Mutating a minibinder against a universal stress protein

The target is a nucleotide-binding universal stress protein of the UspA family, from Roseobacteraceae.

Target sequence: MYKKILIALAPDQMDAAAELKAAARALADEGASILALSVIEIVPSYIEFQVPSSIYEMPREDVERRLEEALSDSPDILRRVEVGNPAATIRHVQETEGCDVVVLRSHSPALKDWVLGTTAGRVVRDVNCSIHVLR

Starting binder sequence: SELEEEIEEIFKEMLKEVEEELEENAEEEEPQTFELYIEVNGVYMTFIFPASSKEEARKKVEQWKKFFIKYLLNR

Here is the predicted structure of the unmutated complex.
């Protein structure tokens, strides 16, 4: 069992919250903490026309509201919303918060870059915590 | 149950393979990263974890087995 669990919930995957929550509860040791992180992806500038930064992917306020609604029955789960690259941000939060396990859905935007690597399978092999990928 | 016995055997085989790999690379001091996959009754899970010893791997795979059974039964 794990002491500090990180759930990664992309802004467009809030429908998975119940399943990831149940998984985190099943992985939790007594006294464990659960952190739910949603990362707002920085939109690449390849968009056909300029978009002001305030209307990129989603306003932080909308994501915070969605995360709160998705976890409304679980006041013990800590909420966190960040802006950045999903994989890098999840890894940074995992390391700085000392999470010993990360729980993700398959096809999470972060999974390609963090666990499987965009450059090589080596990134997948260089992890310092356990990772559960659910379908 | 019959299903739990099947799952027990699957995990036993996966752990055996992990232990054999760790034994083959026993001279290395750095942890190895393992990627294991299970599919039972349409439920899929991948577990990715570092381990540097058979004891560490056994503990993590055993914890994963308990979690997987619980996850499967609650679906």
């Amino acid at each position: 069992m794990y002491k500090k669990i990180l759930i990664a919930l992309a802004p467009d995957q809030m429908d998975a919250a119940a399943e990831l929550k149940a998984a985190a509860r099943a992985l939790a040791d007594e006294g464990a903490s659960i952190l739910a992180l949603s990362v707002i992806e920085i939109v690449p500038s390849y968009i056909e026309f300029q978009v002001p930064s305030s209307i990129y992917e989603m306003p932080r306020e909308d994501v915070e509201r969605r995360l709160e609604e998705a976890l409304s029955d679980s006041p013990d789960i800590l909420r966190r919303v960040e802006v950045g690259n999903p994989a890098a941000t999840i890894r940074h939060v995992q390391e700085t918060e000392g999470c010993d396990v990360v729980v993700l859905r398959s096809h999470s935007p972060a999974l390609k870059d963090w666990v499987l690597g965009t450059t090589a399978g080596r990134v997948v092999r260089d992890v310092n915590c356990s990772i559960h990928v659910l379908r | 149950s019959e299903l739990e016995e099947e799952i027990e055997e699957i995990f036993k085989e996966m752990l055996k393979e992990v232990e054999e790999e760790l034994e083959e690379n026993a001279e290395e001091e750095e942890p190895q990263t393992f990627e294991l996959y299970i599919e039972v009754n349409g439920v899929y899970m991948t577990f990715i974890f570092p381990a540097s010893s058979k004891e560490e791997a056994r503990k993590k795979v055993e914890q994963w087995k308990k979690f997987f059974i619980k996850y499967l039964l609650n679906r």

Every structure and binding outcome here is predicted by a model, and none is measured in an experiment.

Is Y to K at position 44 of the binder worth making? Probably, yes: a gain in binding is predicted. On the binder's second strand, Y44 rests against the target's R135. Lysine keeps that contact and adds a backbone-to-backbone hydrogen bond to it, while binder P50 picks up target C129. Two positive side chains are an unlikely match, so the benefit may come from better backbone pairing. This variant becomes the current lead.

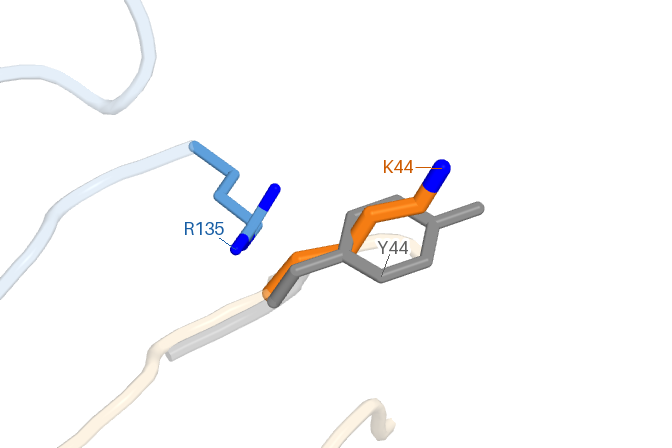
Y to K at position 44 beside target R135, with the old side chain gray, the new one orange and target residues blue. Only one of the repeated predictions is pictured each time, with dashes for its possible hydrogen bonds; the text follows the consensus of the predictions, so the two can differ.

Assume E to G at position 30, T to I at position 33 and F to L at position 47 go in together. Is binding predicted to drop? Yes, sharply. In the current lead, T33 touches target V127, F47 lies against target S130 and H132, and E30 has no lasting partner. The model cannot place the variant reliably, so there are no new contacts to compare and no single mutation to blame. All three are dropped.

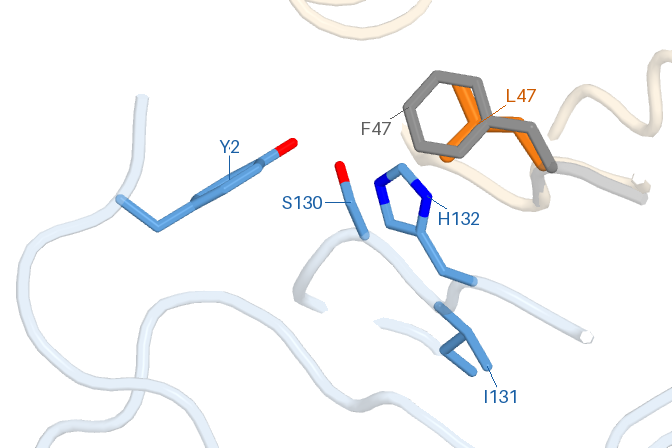
F to L at position 47, with target Y2, S130, I131 and H132.

What is the combined effect of E to K at position 6, F to M at position 11 and Q to N at position 63? Enhanced binding is predicted. Binder positions 6 and 11, on the first helix, make no steady contact before or after. On the second helix, Q63 only grazes target M1 and Y2, whereas the shorter asparagine settles against M1. Binder P50 lets go of target C129. The fit at M1 may help, though this trial does not isolate it. All three mutations join the current lead.

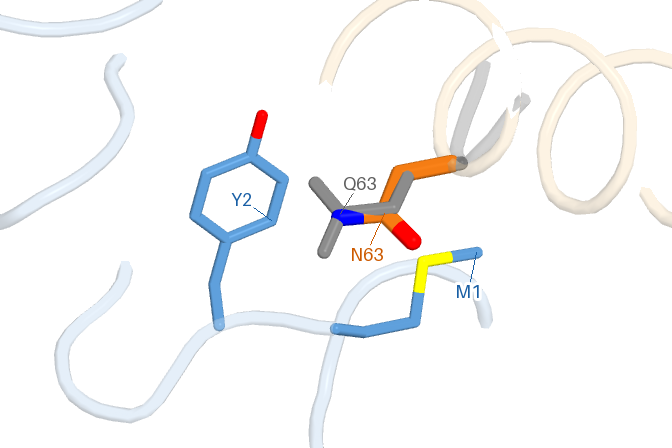
Q to N at position 63, with target M1 and Y2.

Should E to W at position 21, T to D at position 33 and N to I at position 63 go into affinity maturation? No, they are predicted to undermine binding badly, and no dependable complex emerges. Beforehand, binder T33 sits against target V123 and V127, binder N63 meets target M1, and binder E21 has no steady contact. A charged aspartate beside two valines is a plausible problem, but the other mutations could also contribute.

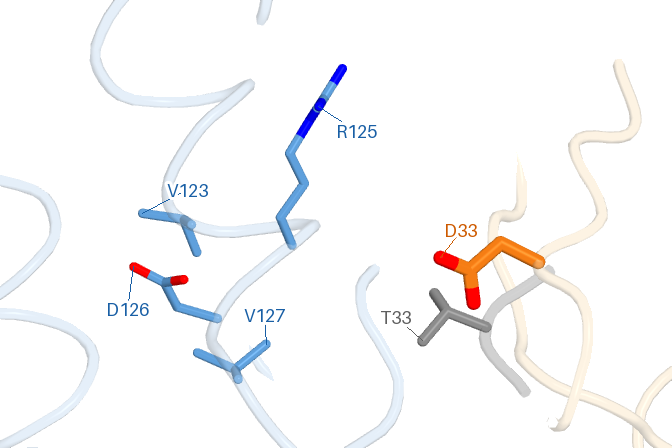
T to D at position 33, with target V123, R125, D126 and V127.

True or false: F to L at position 47, alone, would cost the current lead some binding? True, and the predicted loss is large. The binder's phenylalanine spans target S130 and H132, while leucine reaches only H132. Binder I48 also loses target V115, although binder F49 and P50 gain target S130 and C129, respectively. In this sequence, a flat ring may fill the space better than a smaller, branched side chain. The current lead keeps F47.

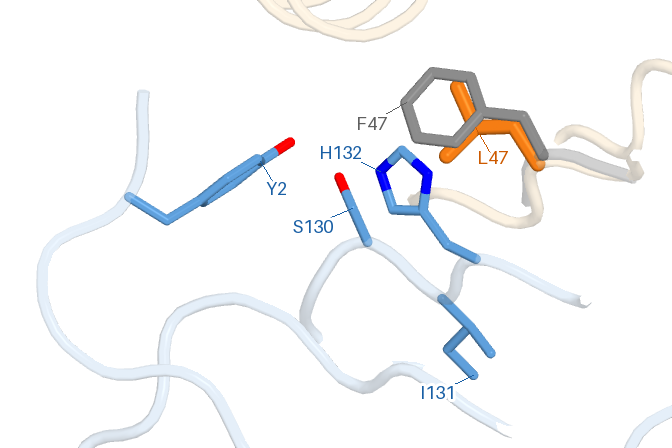
F to L at position 47, near target Y2, S130, I131 and H132.

Tighter or looser binding after V to I at position 40? Neither, really, according to the prediction. This position on the binder's first strand has no lasting contact with the target as either residue, so the extra carbon seems to have little to offer the interface. The current lead stays as it is.

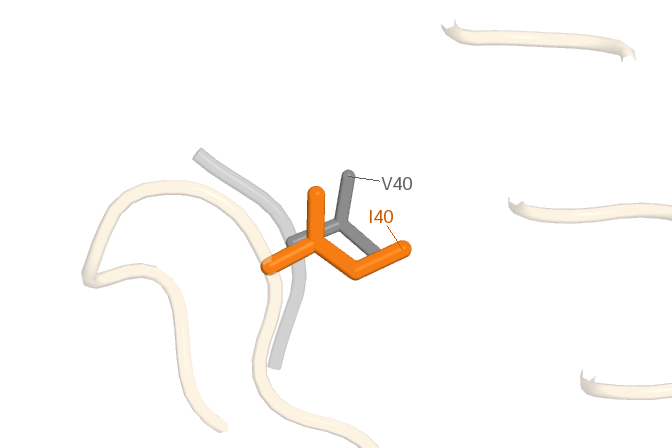
V to I at position 40, with no target residue close enough to draw.

Is it worth combining T to V at position 46, F to N at position 47 and W to N at position 64? Probably not, as binding is predicted to fall. Binder V46 keeps the backbone hydrogen bond to target V133 but loses threonine's packing there. Binder N47 gives up target S130 and hydrogen bonds to target H132 and the I131 backbone, while binder N64 merely brushes the histidine that tryptophan leaned on.

The whole binder shifts: its I48 trades target V115 for V124, its F49 gains target S130, and its P50 leaves target V127 and N128. The new hydrogen bonds apparently fail to repay the lost packing, and the set is discarded.

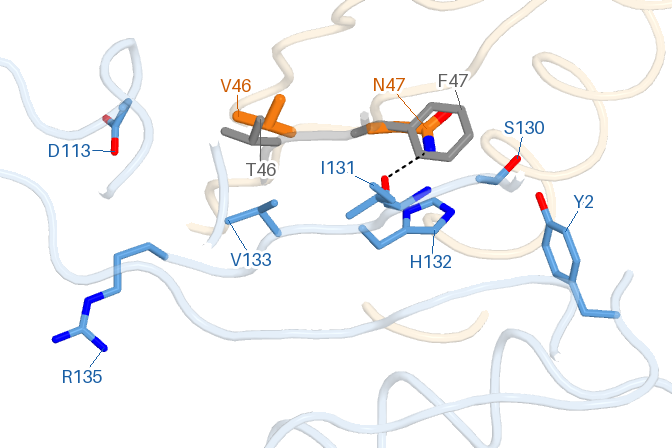
F to N at position 47 and T to V at position 46, with target residues including S130, I131, H132 and V133.

Suppose the binder takes M to V at position 45, T to K at position 46 and I to W at position 48. Is binding predicted to drop? Yes, steeply, with no trustworthy placement on the target. In the current lead, M45 touches target L134, while T46 and I48 pair their backbones with target V133 and I131. A long, charged lysine and a bulky tryptophan may disrupt that pairing, though their effects cannot be separated. Nothing is carried forward.

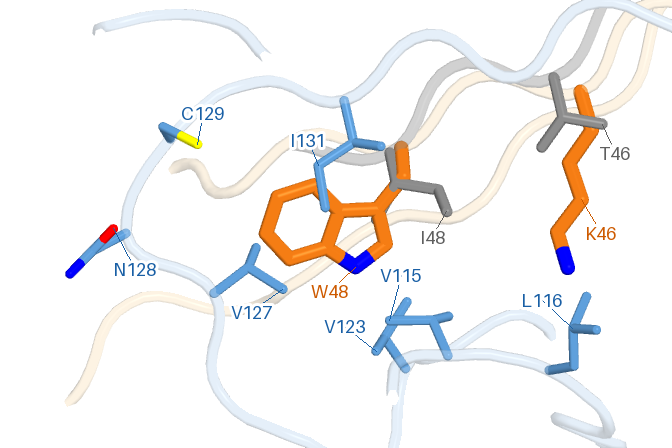
I to W at position 48 and T to K at position 46, overlaid on the earlier design's pose, with target residues including V115, V123, V127 and I131.

What do T to I at position 33 and Y to D at position 37 do to binding? They enhance it in the model, and both enter the current lead. Binder D37 forms a salt bridge with target R135, where tyrosine had simply rested against it. Binder I33 keeps target V127 but lacks threonine's contact with V123, and binder I48 loses target V115. The charge pair is an appealing explanation, but a more hydrophobic residue beside V127 could also help.

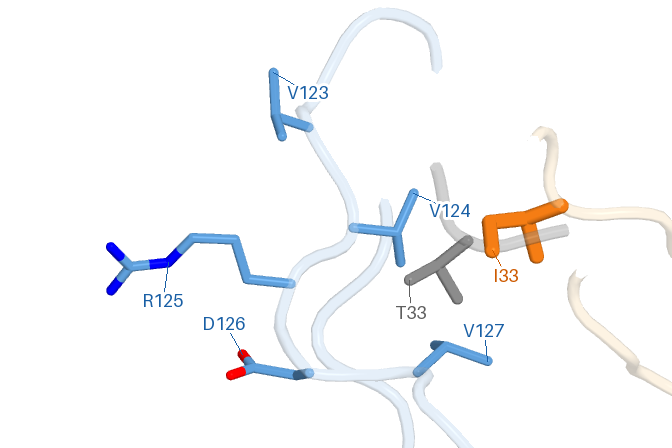
T to I at position 33, with target V123, V124, R125, D126 and V127.

Should F to L at position 47 be added to this updated sequence? No, it is predicted to weaken binding here too. Leucine again holds target H132 and gives up S130, this time with no contact changes elsewhere. The penalty is clear, though smaller than in the earlier trial of this mutation alone, suggesting that the surrounding sequence matters. The current lead is unchanged.

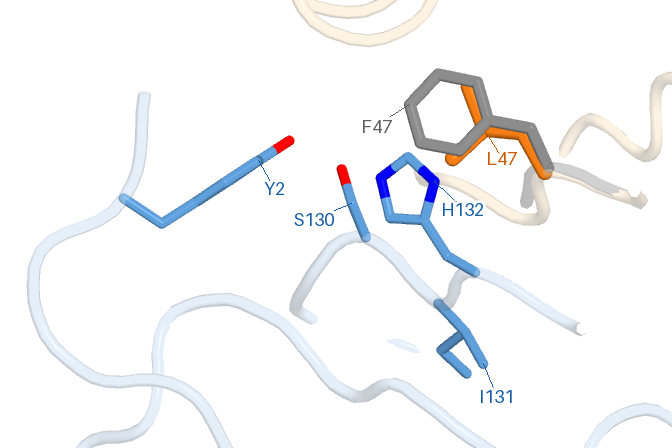
F to L at position 47, alongside target Y2, S130, I131 and H132.

True or false: F to L at position 49 would cost the binder some of its hold? True, with a large predicted loss and no reliable bound arrangement. Binder F49 only skims target C129 and S130, so its contacts do not explain the size of the effect. The ring may support the binder's own fold, and it stays.

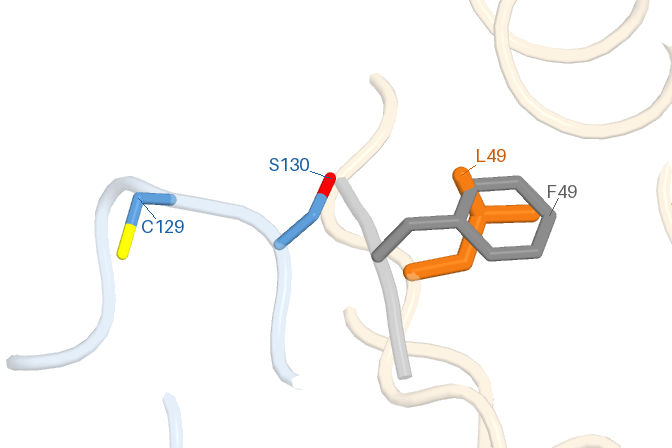
F to L at position 49, with target C129 and S130.

Tighter or looser after E to K at position 5, E to K at position 9, M to V at position 45 and F to L at position 47? Tighter, the model predicts, and all four pass into the current lead. Binder positions 5 and 9 have no steady target partner before or after. Binder V45 only brushes target V133, L134 and R135, where methionine packed against L134, and binder L47 again keeps target H132 without S130.

Elsewhere, binder N63 gains target Y2 and binder K66 gains target M1. Those contacts, or the binder's less negative charge, may be responsible. Since leucine alone fared worse twice, it may simply be tolerated in this company.

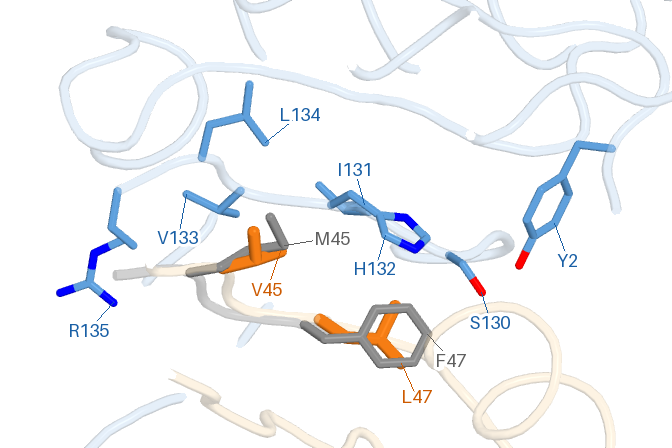
F to L at position 47 and M to V at position 45, with target Y2 and S130 through R135.

Is it worth making I to Q at position 33, K to E at position 44, T to L at position 46 and N to F at position 63? Probably not: predicted binding falls a long way, and the model finds no convincing complex. All four binder residues were at the interface, I33 on target V124 and V127, K44 on target R135, T46 on target V133 and R135, and N63 on target M1 and Y2. The damage cannot be traced to any one mutation, and none is kept.

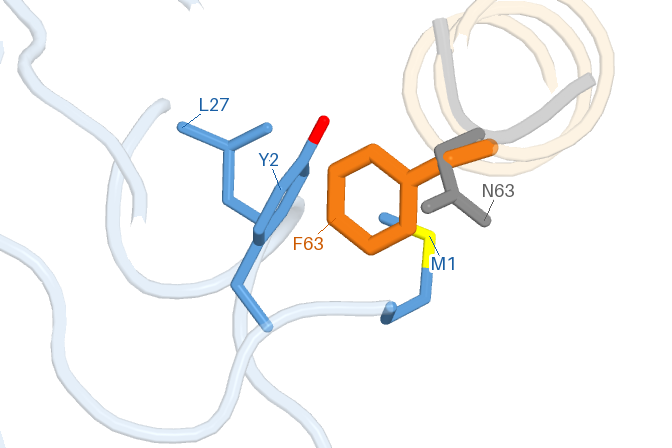
N to F at position 63, overlaid on the earlier design's pose, with target M1, Y2 and L27.

Assume K to E at position 44, V to S at position 45, P to K at position 50 and W to E at position 64 are introduced. Is binding predicted to drop? Yes, by a lot, so the current lead stands. Binder E44 keeps its backbone bond to target R135 and adds a salt bridge. Binder S45 and E64, replacing residues that hardly met the target, hydrogen bond to its H132, with E64 also reaching its Y2. Binder K50 swaps proline's packing on target V127, N128 and C129 for hydrogen bonds to the backbone of R125 and V127.

Meanwhile, binder T46 and F49 lose their packing on target V133 and S130, and binder Y71 loses its hydrogen bond to target E19. Polar groups must shed water to enter an interface, and that cost, together with the lost contacts, may outweigh the new bonds.

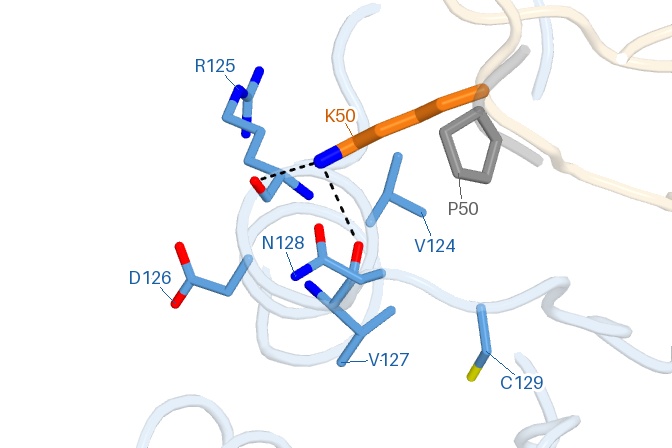
P to K at position 50, with target V124 through C129.

How does binding respond to F to Y at position 34 and K to E at position 70? It is predicted to be much reduced, and neither mutation is kept. Binder position 34 has no steady target contact either way, and position 70 stays against target A26. Binder V45 and W64 even gain packing on target L134 and H132, so the contacts do not explain the loss. The added hydroxyl might disturb the binder's fold, or the charge reversal might be unfavorable.

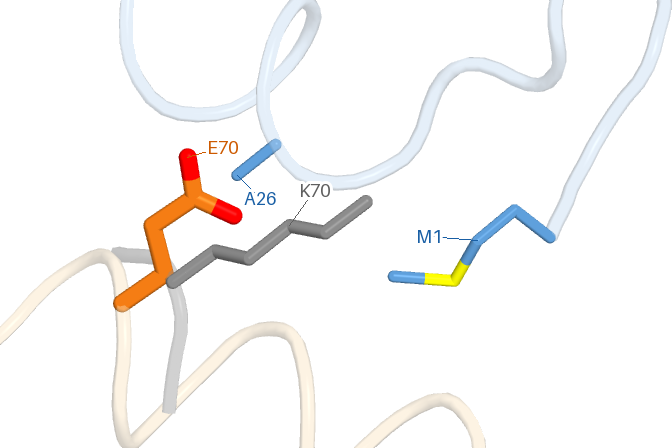
K to E at position 70, with target M1 and A26.

Should T to S at position 46 go into affinity maturation? It is optional, since predicted binding is about the same. Like threonine, serine pairs with the backbone of target V133, packs against it and hydrogen bonds to target R135. Binder V45 and W64 gain contact with target L134 and H132, to no evident benefit. Threonine's methyl group seems dispensable, but the current lead retains T46.

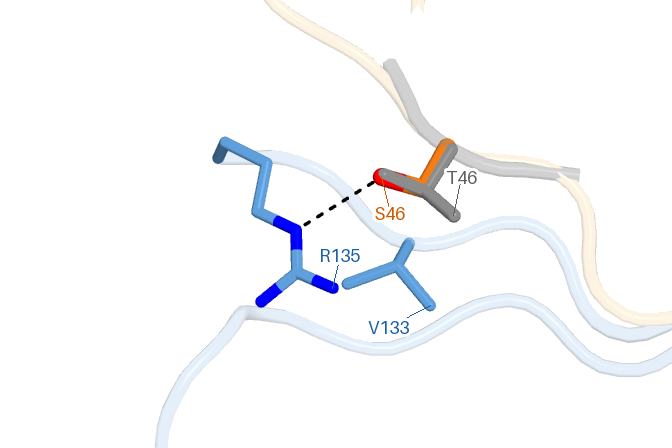
T to S at position 46, with target V133 and R135.

The best design overall comes from the twelfth trial. It differs from the start by carrying K5, K6, K9, M11, I33, D37, K44, V45, L47 and N63, and it is predicted to bind far better, with a confidently modelled interface.

Final binder sequence: SELEKKIEKIMKEMLKEVEEELEENAEEEEPQIFELDIEVNGVKVTLIFPASSKEEARKKVENWKKFFIKYLLNR

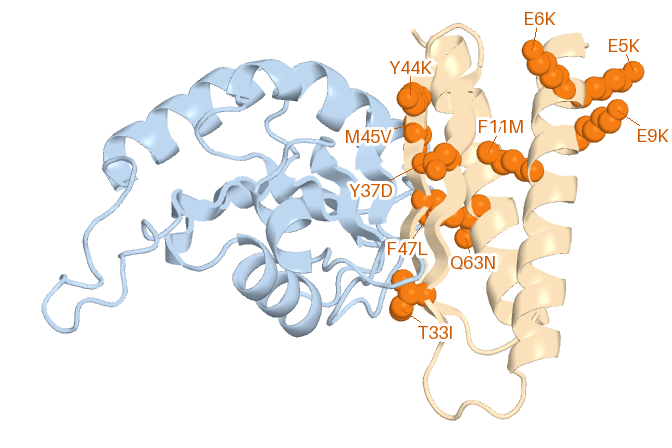
The final complex, with the target pale blue, the binder pale orange and the side chains that differ from the start as orange spheres.

The predictions favor a binder that lays a strand alongside the target's C-terminal stretch, with backbone hydrogen bonds from binder positions 44, 46 and 48 to target R135, V133 and I131. Lysine is preferred to tyrosine at 44, the only gain traced to a single mutation. A small hydroxyl-bearing residue suits 46, and the best design keeps isoleucine at 48. Binder position 47 offers a hydrophobic side chain to target H132, with phenylalanine beating leucine in direct comparisons even though the best design has leucine. Phenylalanine is also strongly preferred to leucine at 49.

Around that strand, the favored design sets nonpolar I33 and P50 against the target loop around V127, acidic D37 against target R135, and N63 and K66 at the target's N-terminus. Binder F67, K70 and Y71 cover the target helix from E19 to L27, and binder R75 forms a salt bridge with target E19, although F67, Y71 and R75 are never varied.

The predictions disfavor combinations that crowd the paired strand with large side chains, put an acid at binder position 33 or 70, or swap P50 and W64 for polar residues. Against this target, extra hydrogen bonds are not expected to make up for lost packing.